The target is an NADPH-dependent FMN reductase-like domain-containing protein from saccharomyceta, possibly a single domain of it. The binder is a nanobody.

Target sequence: MSSIVRNSGNAARKSILILSASQYLSGRPISEVVKADWVKDKARDIADKFDNVGFTVDPTNVPETLECLQKTIQGNAWDGVIFGWCTRGRVEFTVLFEKMVSVVFRQASVQPELKIMFCEGPQDLVQTTRRNFAV

Starting nanobody: QVQLQESGGGLVQPGGSLRLSCAASGSISDSYTMGWYRQAPGKQREPVAISYSDGSTFYAEPVKGRFTISRDNAQNKVYLQMNSLKPEDTAVYYCWLFDGEDGTSSWGQGTQVTVSS

Predicted complex (target, then binder):
């Protein structure tokens, strides 16, 4: 299940899809995770250049999550995808992570400008975005 | 395939305690996560406590300091000690296992916990 955070119709703004299991692994809706990072002072100078859209990764229903991810990544002209920390920070989620990467990589073959990004830890969305875009 | 069997639910007064147990059987990999989710009537299922394969744990904010998850890896069991129970803890509690080798989830059938005077 994914959520729409902002209108993606502004051609000057970059559209970033954020993949996070926070709802299921930490009880935090992804809209809260995104908002918490992007309201910080360190984000102020670049926040108006990005539309952040959260996609809820459900490790309790992997086949449906992958199907929804495929539809979501195909349904918009994304500029970037961020893989959240929950799925890559613990070894038992490695296979889920690989399956999600495979879905995103198939789309990248037809969208070569798509930035594929990975958080280095919790609450790392702004820094991950900053290091991958010329802002 | 993995089968999960819960026990230990029931009716308890506010301030009381319960201990939930869950036994996993079947084809279980060496790397797995177990934990507890709960669902109150008309609400979405939410995580309560999770014991990750590396020994770390997660607790939902409403249960921190009151609930303790523990794990017996030799028997593939997980336990949830629930102390200082409140009416808002009333829910069906589900055992959950995520198998790290094939990236799949398994659920128990759930056990009812009711906190009421």
């Amino acid at each position: 299940m994914s959520s729409i955070v902002r209108n993606s119709g502004n051609a000057a703004r970059k559209s970033i899809l954020i993949l996070s299991a926070s709802q299921y692994l930490s009880g935090r809706p992804i809209s809260e995770v995104v908002k918490a990072d992007w309201v910080k002072d360190k984000a102020r100078d670049i926040a108006d250049k990005f539309d952040n859209v959260g996609f809820t990764v459900d490790p309790t229903n992997v086949p449906e999550t992958l199907e929804c991810l495929q539809k979501t990544i195909q349904g918009n002209a994304w500029d970037g995808v961020i893989f959240g920390w929950c799925t890559r920070g613990r070894v038992e989620f490695t296979v889920l992570f690989e399956k999600m990467v495979s879905v995103v990589f198939r789309q990248a073959s037809v969208q070569p400008e798509l930035k594929i990004m990975f958080c280095e830890g919790p609450q790392d969305l702004v820094q991950t975005t900053r290091r991958n875009f010329a802002v | 395939q993995v089968q999960l069997q819960e026990s230990g639910g029931g009716l308890v007064q506010p301030g009381g305690s319960l201990r939930l147990s869950c036994a996993a059987s079947g084809s279980i990999s060496d790397s797995y996560t177990m934990g507890w989710y709960r669902q109150a009537p008309g609400k979405q299922r939410e995580p309560v406590a999770i014991s990750y394969s590396d020994g770390s744990t997660f607790y939902a904010e409403p249960v921190k300091g009151r609930f303790t998850i523990s794990r017996d890896n030799a028997q593939n069991k997980v336990y949830l000690q629930m102390n200082s129970l409140k009416p808002e803890d009333t829910a069906v509690y589900y055992c959950w296992l995520f198998d790290g080798e094939d990236g799949t989830s398994s659920w128990g059938q759930g056990t009812q916990v009711t906190v009421s005077s």

The site spans helices and loops of the target, with hydrophobic L25, F93, V95 and L96 alongside charged R90 and E92 and the loop residues P59 and T60. Numbering is sequential along each chain and follows no antibody scheme.

Each trial makes swaps in the reference, the best nanobody so far, and is compared with it. All structures and binding effects are computed and would need experimental testing.

## Trial 1

What does G to A at position 103, in CDR3, do?

Result: The design ranks better and becomes the reference. Glycine only grazes the target, whereas alanine's methyl rests against target V95 and L96. This hydrophobic contact probably outweighs the losses, which include a backbone hydrogen bond from binder D102 to target K99.

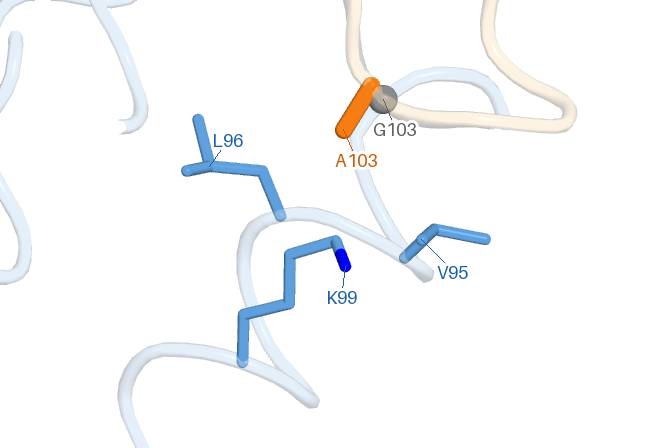
G to A at position 103 (old side chain gray, new orange), with target V95, L96 and K99 in blue. Only one of the repeated predictions is pictured each time, with dashes for its possible hydrogen bonds; the text follows the consensus of the predictions, so the two can differ.

## Trial 2

What about A to L at position 103?

Result: Predicted binding is about the same, so alanine stays. Leucine reaches target V62 and K99 as well as V95 and L96, but the extra contact brings no evident benefit.

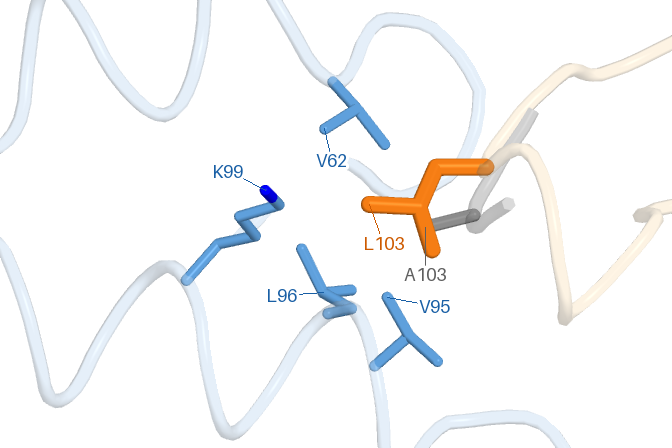
A to L at position 103, with target V62, V95, L96 and K99.

## Trial 3

How do T to I at position 33 in CDR1 and Y to F at position 52 in CDR2 fare?

Result: The pair outperforms the reference in silico, and both are kept. Binder I33 gives up a hydrogen bond to target E92 but lies against both E92 and F93. Binder F52 loses a hydrogen bond to the target's L25 backbone while staying against R90 and F93, and binder D54 gains a salt bridge to target R90. A more hydrophobic cover for target F93 may help, though this trial cannot separate the swaps.

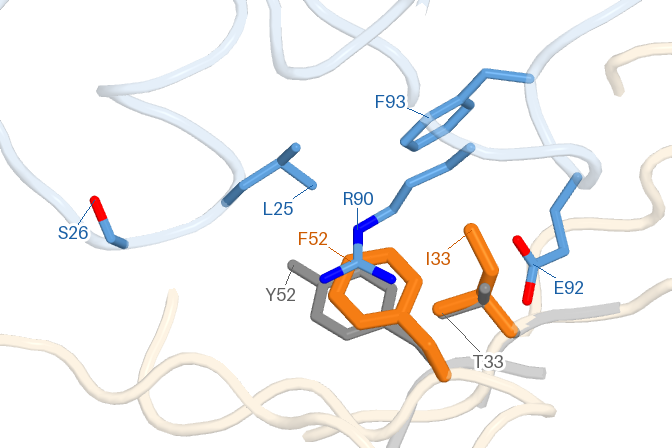
T to I at position 33 and Y to F at position 52, with target L25, R90, E92 and F93.

## Trial 4

What follows from F to E at position 52 with G to V at position 100 in CDR3?

Result: Predicted binding is far weaker. Binder E52 forms a salt bridge with target R90 but leaves F93, and binder D54 and S56 lose their bonds to that arginine. Both binder acids now sit near target E92, suggesting repulsion. Binder V100 also contacts target E92, with unknown effect.

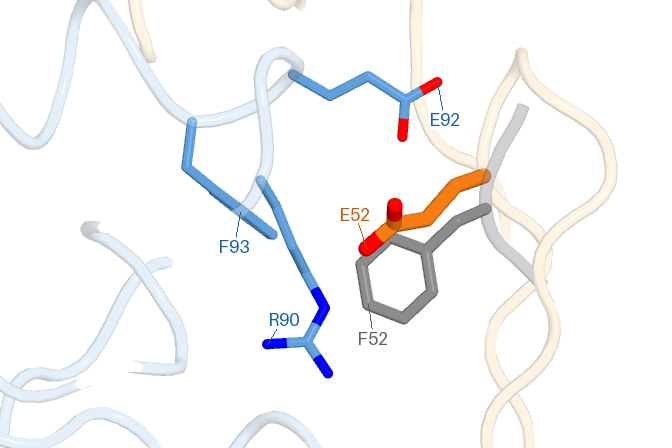
F to E at position 52, with target R90, E92 and F93.

## Trial 5

How does Y to R at position 32, in CDR1, compare?

Result: It ranks about level and is not kept. Either side chain only brushes target E92, so the added positive charge finds no salt bridge.

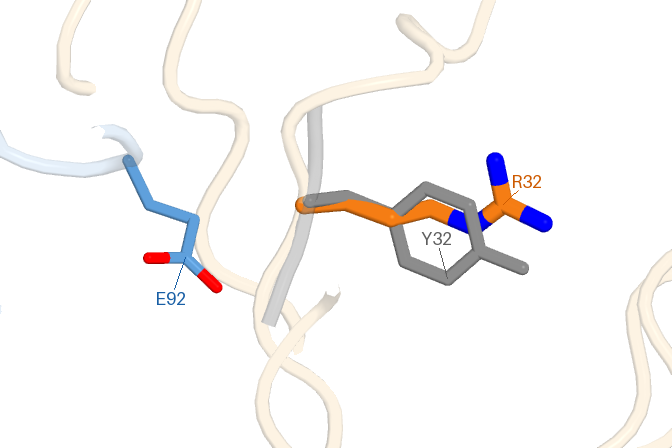
Y to R at position 32, with target E92.

## Trial 6

What happens with D to M at position 54 in CDR2 and S to D at position 105 in CDR3?

Result: The design is far less likely to bind, by the model. Methionine forfeits the salt bridge to target R90. Aspartate still touches target T60 but loses serine's hydrogen bond to the P59 backbone. Either loss could be responsible.

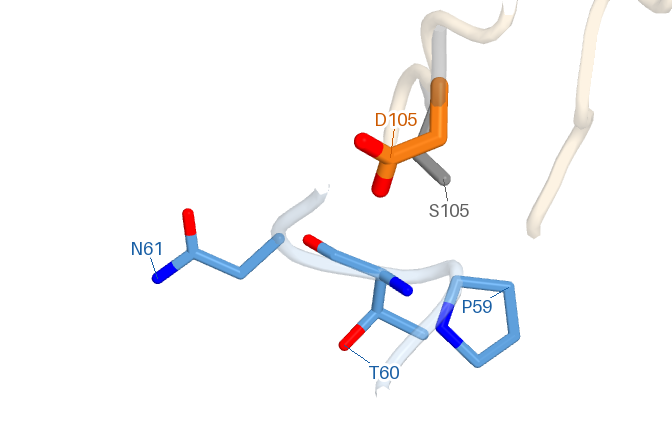
S to D at position 105, with target P59, T60 and N61.

## Trial 7

What does F to Y at position 52 do?

Result: It ranks far worse. Tyrosine contacts target K71 and hydrogen bonds to Q74, outside the original site, while binder Y37 and P47 lose framework contacts. The starting design holds tyrosine within the site, so the hydroxyl's cost seems to depend on context, perhaps on binder I33.

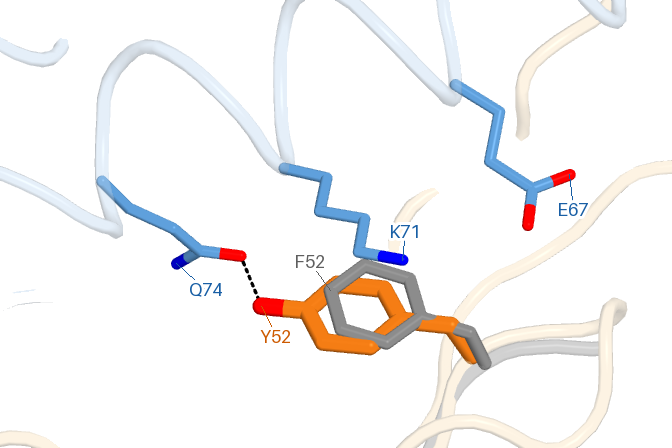
F to Y at position 52, with target E67, K71 and Q74 and the old binder laid onto the new pose.

## Trial 8

What comes of I to R at position 33 with F to H at position 52?

Result: The pair underperforms badly in silico, and the nanobody cannot be placed reliably. Both swaps replace hydrophobic partners of target F93 with polar ones, a plausible but unconfirmed cause.

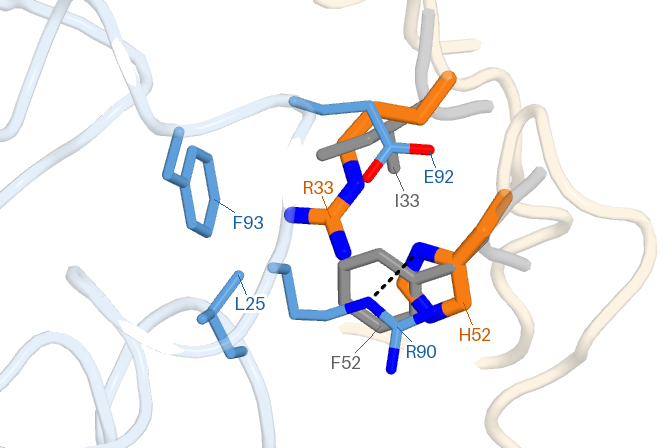
I to R at position 33 and F to H at position 52, with target L25, R90, E92 and F93.

## Trial 9

How about I to N at position 33 with E to D at position 101 in CDR3?

Result: Predicted binding is weaker. Asparagine hydrogen bonds to target E92 but no longer reaches F93, and binder S53 loses its backbone hydrogen bond to target E92. Either acid at position 101 hardly meets target V95, so position 33 is the likelier cause, though it is not isolated.

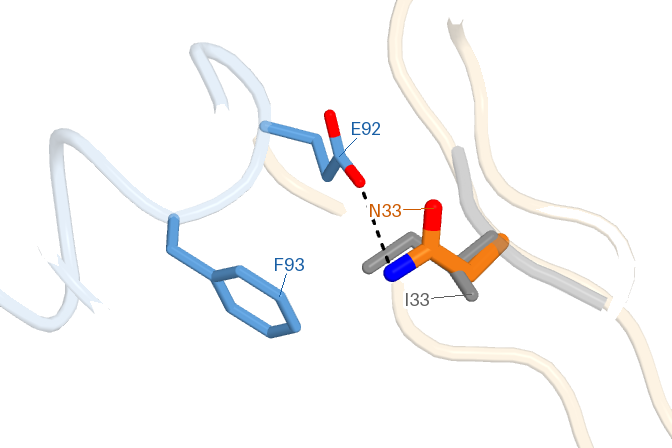
I to N at position 33, with target E92 and F93.

## Trial 10

And I to D at position 33 alone?

Result: The design ranks far worse, with no dependable binding geometry. Aspartate would probably remove hydrophobic contact with target F93 and repel target E92.

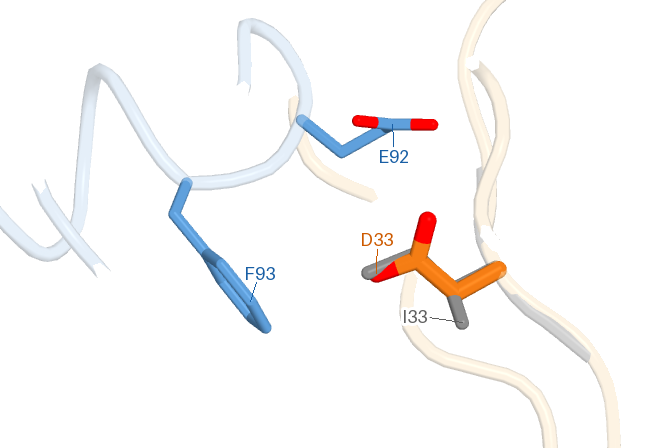
I to D at position 33, laid onto the earlier design's pose, with target E92 and F93.

## Trial 11

What do S to T at position 56 in CDR2 and F to W at position 98 in CDR3 do?

Result: By the model, binding is much less likely. The nanobody shifts, and neither new residue holds a consistent contact. Gone are serine's hydrogen bond to target R90 and phenylalanine's fit against target P59, F93 and L96. Added bulk at either position may be responsible.

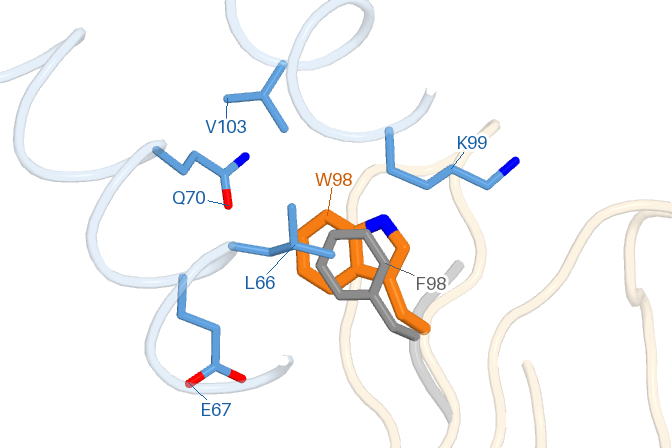
F to W at position 98, with target L66, E67, Q70, K99 and V103 and the old binder laid onto the new pose.

## Trial 12

How does S to L at position 56 fare with G to E at position 100?

Result: The pair ranks far worse and leaves the nanobody's placement uncertain. Leucine cannot make serine's hydrogen bond to target R90, and glutamate would add negative charge near target E92. Both could contribute.

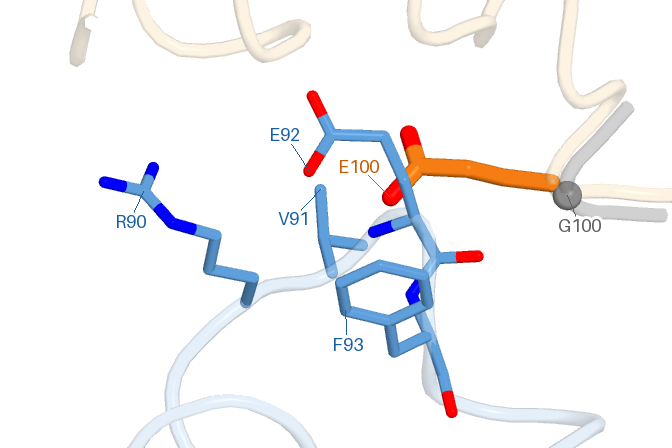
G to E at position 100, laid onto the earlier design's pose, with target R90, V91, E92 and F93.

## Trial 13

What about G to S at position 100?

Result: Predicted binding is essentially unchanged, and glycine stays. Serine makes fuller contact with target E92, suggesting room for a small, neutral side chain but little reward.

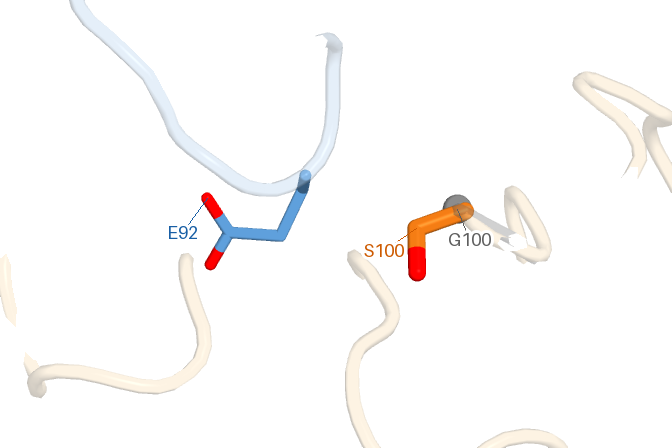
G to S at position 100, with target E92.

## Trial 14

What does S to D at position 105 do by itself?

Result: It underperforms heavily in silico, and no trustworthy pose emerges. Serine probably donates its hydrogen bond to the backbone carbonyl of target P59, which a charged aspartate cannot do. This swap could account for trial 6, leaving the effect of methionine 54 unknown.

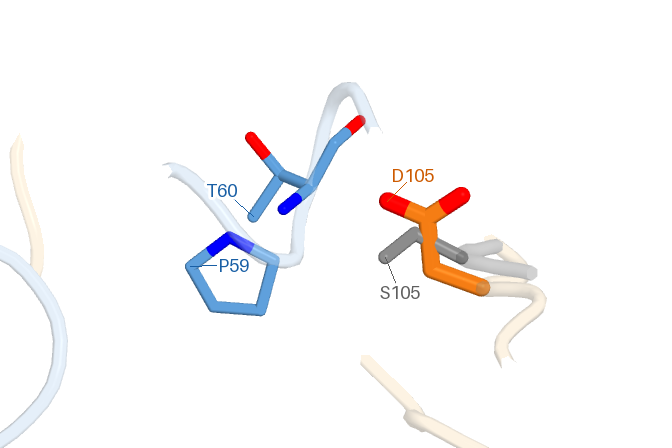
S to D at position 105, with target P59 and T60.

## Trial 15

What happens when F to Y at position 52 joins Y to L at position 59, both in CDR2?

Result: Predicted binding is far weaker. The nanobody sits differently, with its Y52 again at target K71 and Q74. Binder position 59 goes from skimming target S26 to no stable contact, and leucine evidently does not offset the loss seen in trial 7.

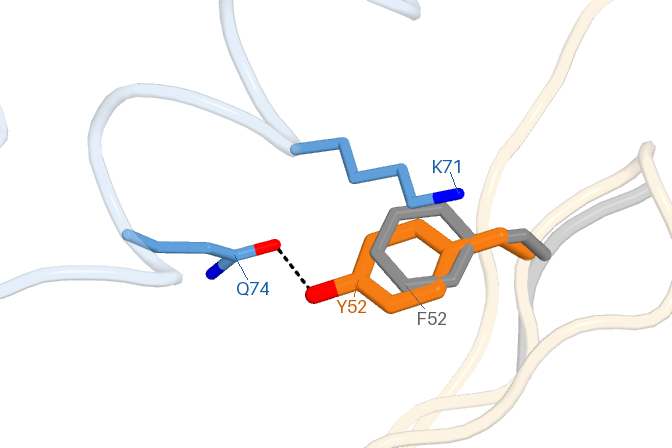
F to Y at position 52, with target K71 and Q74 and the old binder laid onto the new pose.

## Trial 16

How does F to Y at position 58, in CDR2, compare?

Result: The design is more likely to bind, by the model, and becomes the reference. The ring stays against target L25 and trades contact with R90 for C86. It may fit better there, but the hydroxyl shows no hydrogen bond and the contacts do not fully explain the gain.

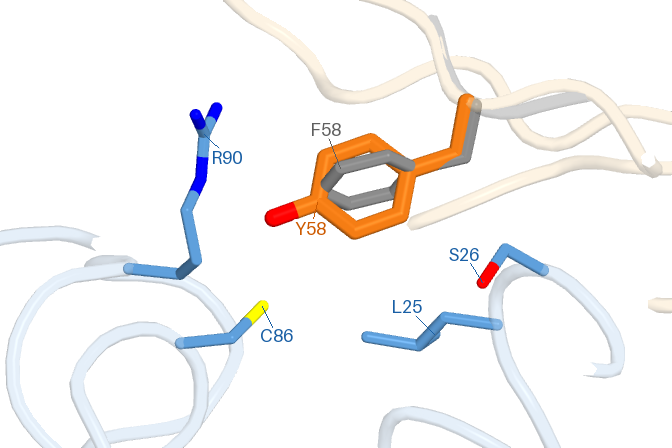
F to Y at position 58, with target L25, S26, C86 and R90.

## Trial 17

What does A to G at position 103 do in this reference?

Result: It ranks worse, so alanine stays. Contact with target V62, V95 and L96 dwindles to a faint touch on V62, and binder F98 loses target L96. As in trial 1, the methyl appears to seat CDR3 on this hydrophobic patch.

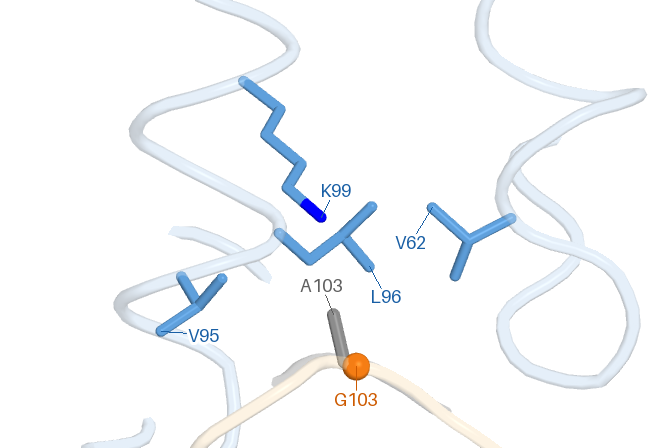
A to G at position 103, with target V62, V95, L96 and K99.

## The final design

The best design, from trial 16, ranks far better than the start and has a confidently predicted interface. It carries T to I at position 33, Y to F at position 52, F to Y at position 58 and G to A at position 103.

Final nanobody: QVQLQESGGGLVQPGGSLRLSCAASGSISDSYIMGWYRQAPGKQREPVAISFSDGSTYYAEPVKGRFTISRDNAQNKVYLQMNSLKPEDTAVYYCWLFDGEDATSSWGQGTQVTVSS

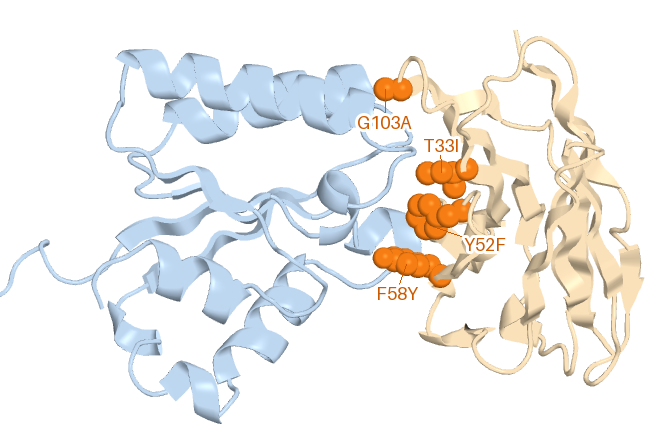
The final complex, with the target pale blue, the binder pale orange and side chains that differ from the start as orange spheres.

## What does this target want from a binder?

The predictions favor hydrophobic side chains around target F93, supplied by binder I33, F52 and F98. They also favor tyrosine at position 58, against target L25 and C86, and alanine at position 103, against target V62, V95 and L96, where leucine does no better.

The best modelled interface keeps several polar links: binder S53 to target E92, binder D54 and S56 to target R90, and binder S105 to the target's P59 backbone. Binder Y37, P47, I50, W96 and W107 cover the patches around target L25 and T60, though no trial varies them.

The predictions disfavor aspartate at position 33 or 105, glycine at 103, and tyrosine at 52 alongside binder I33. On the less certain evidence of paired swaps, they also argue against other polar residues at 33 and 52, extra bulk at 56 or 98, and new negative charge near target E92.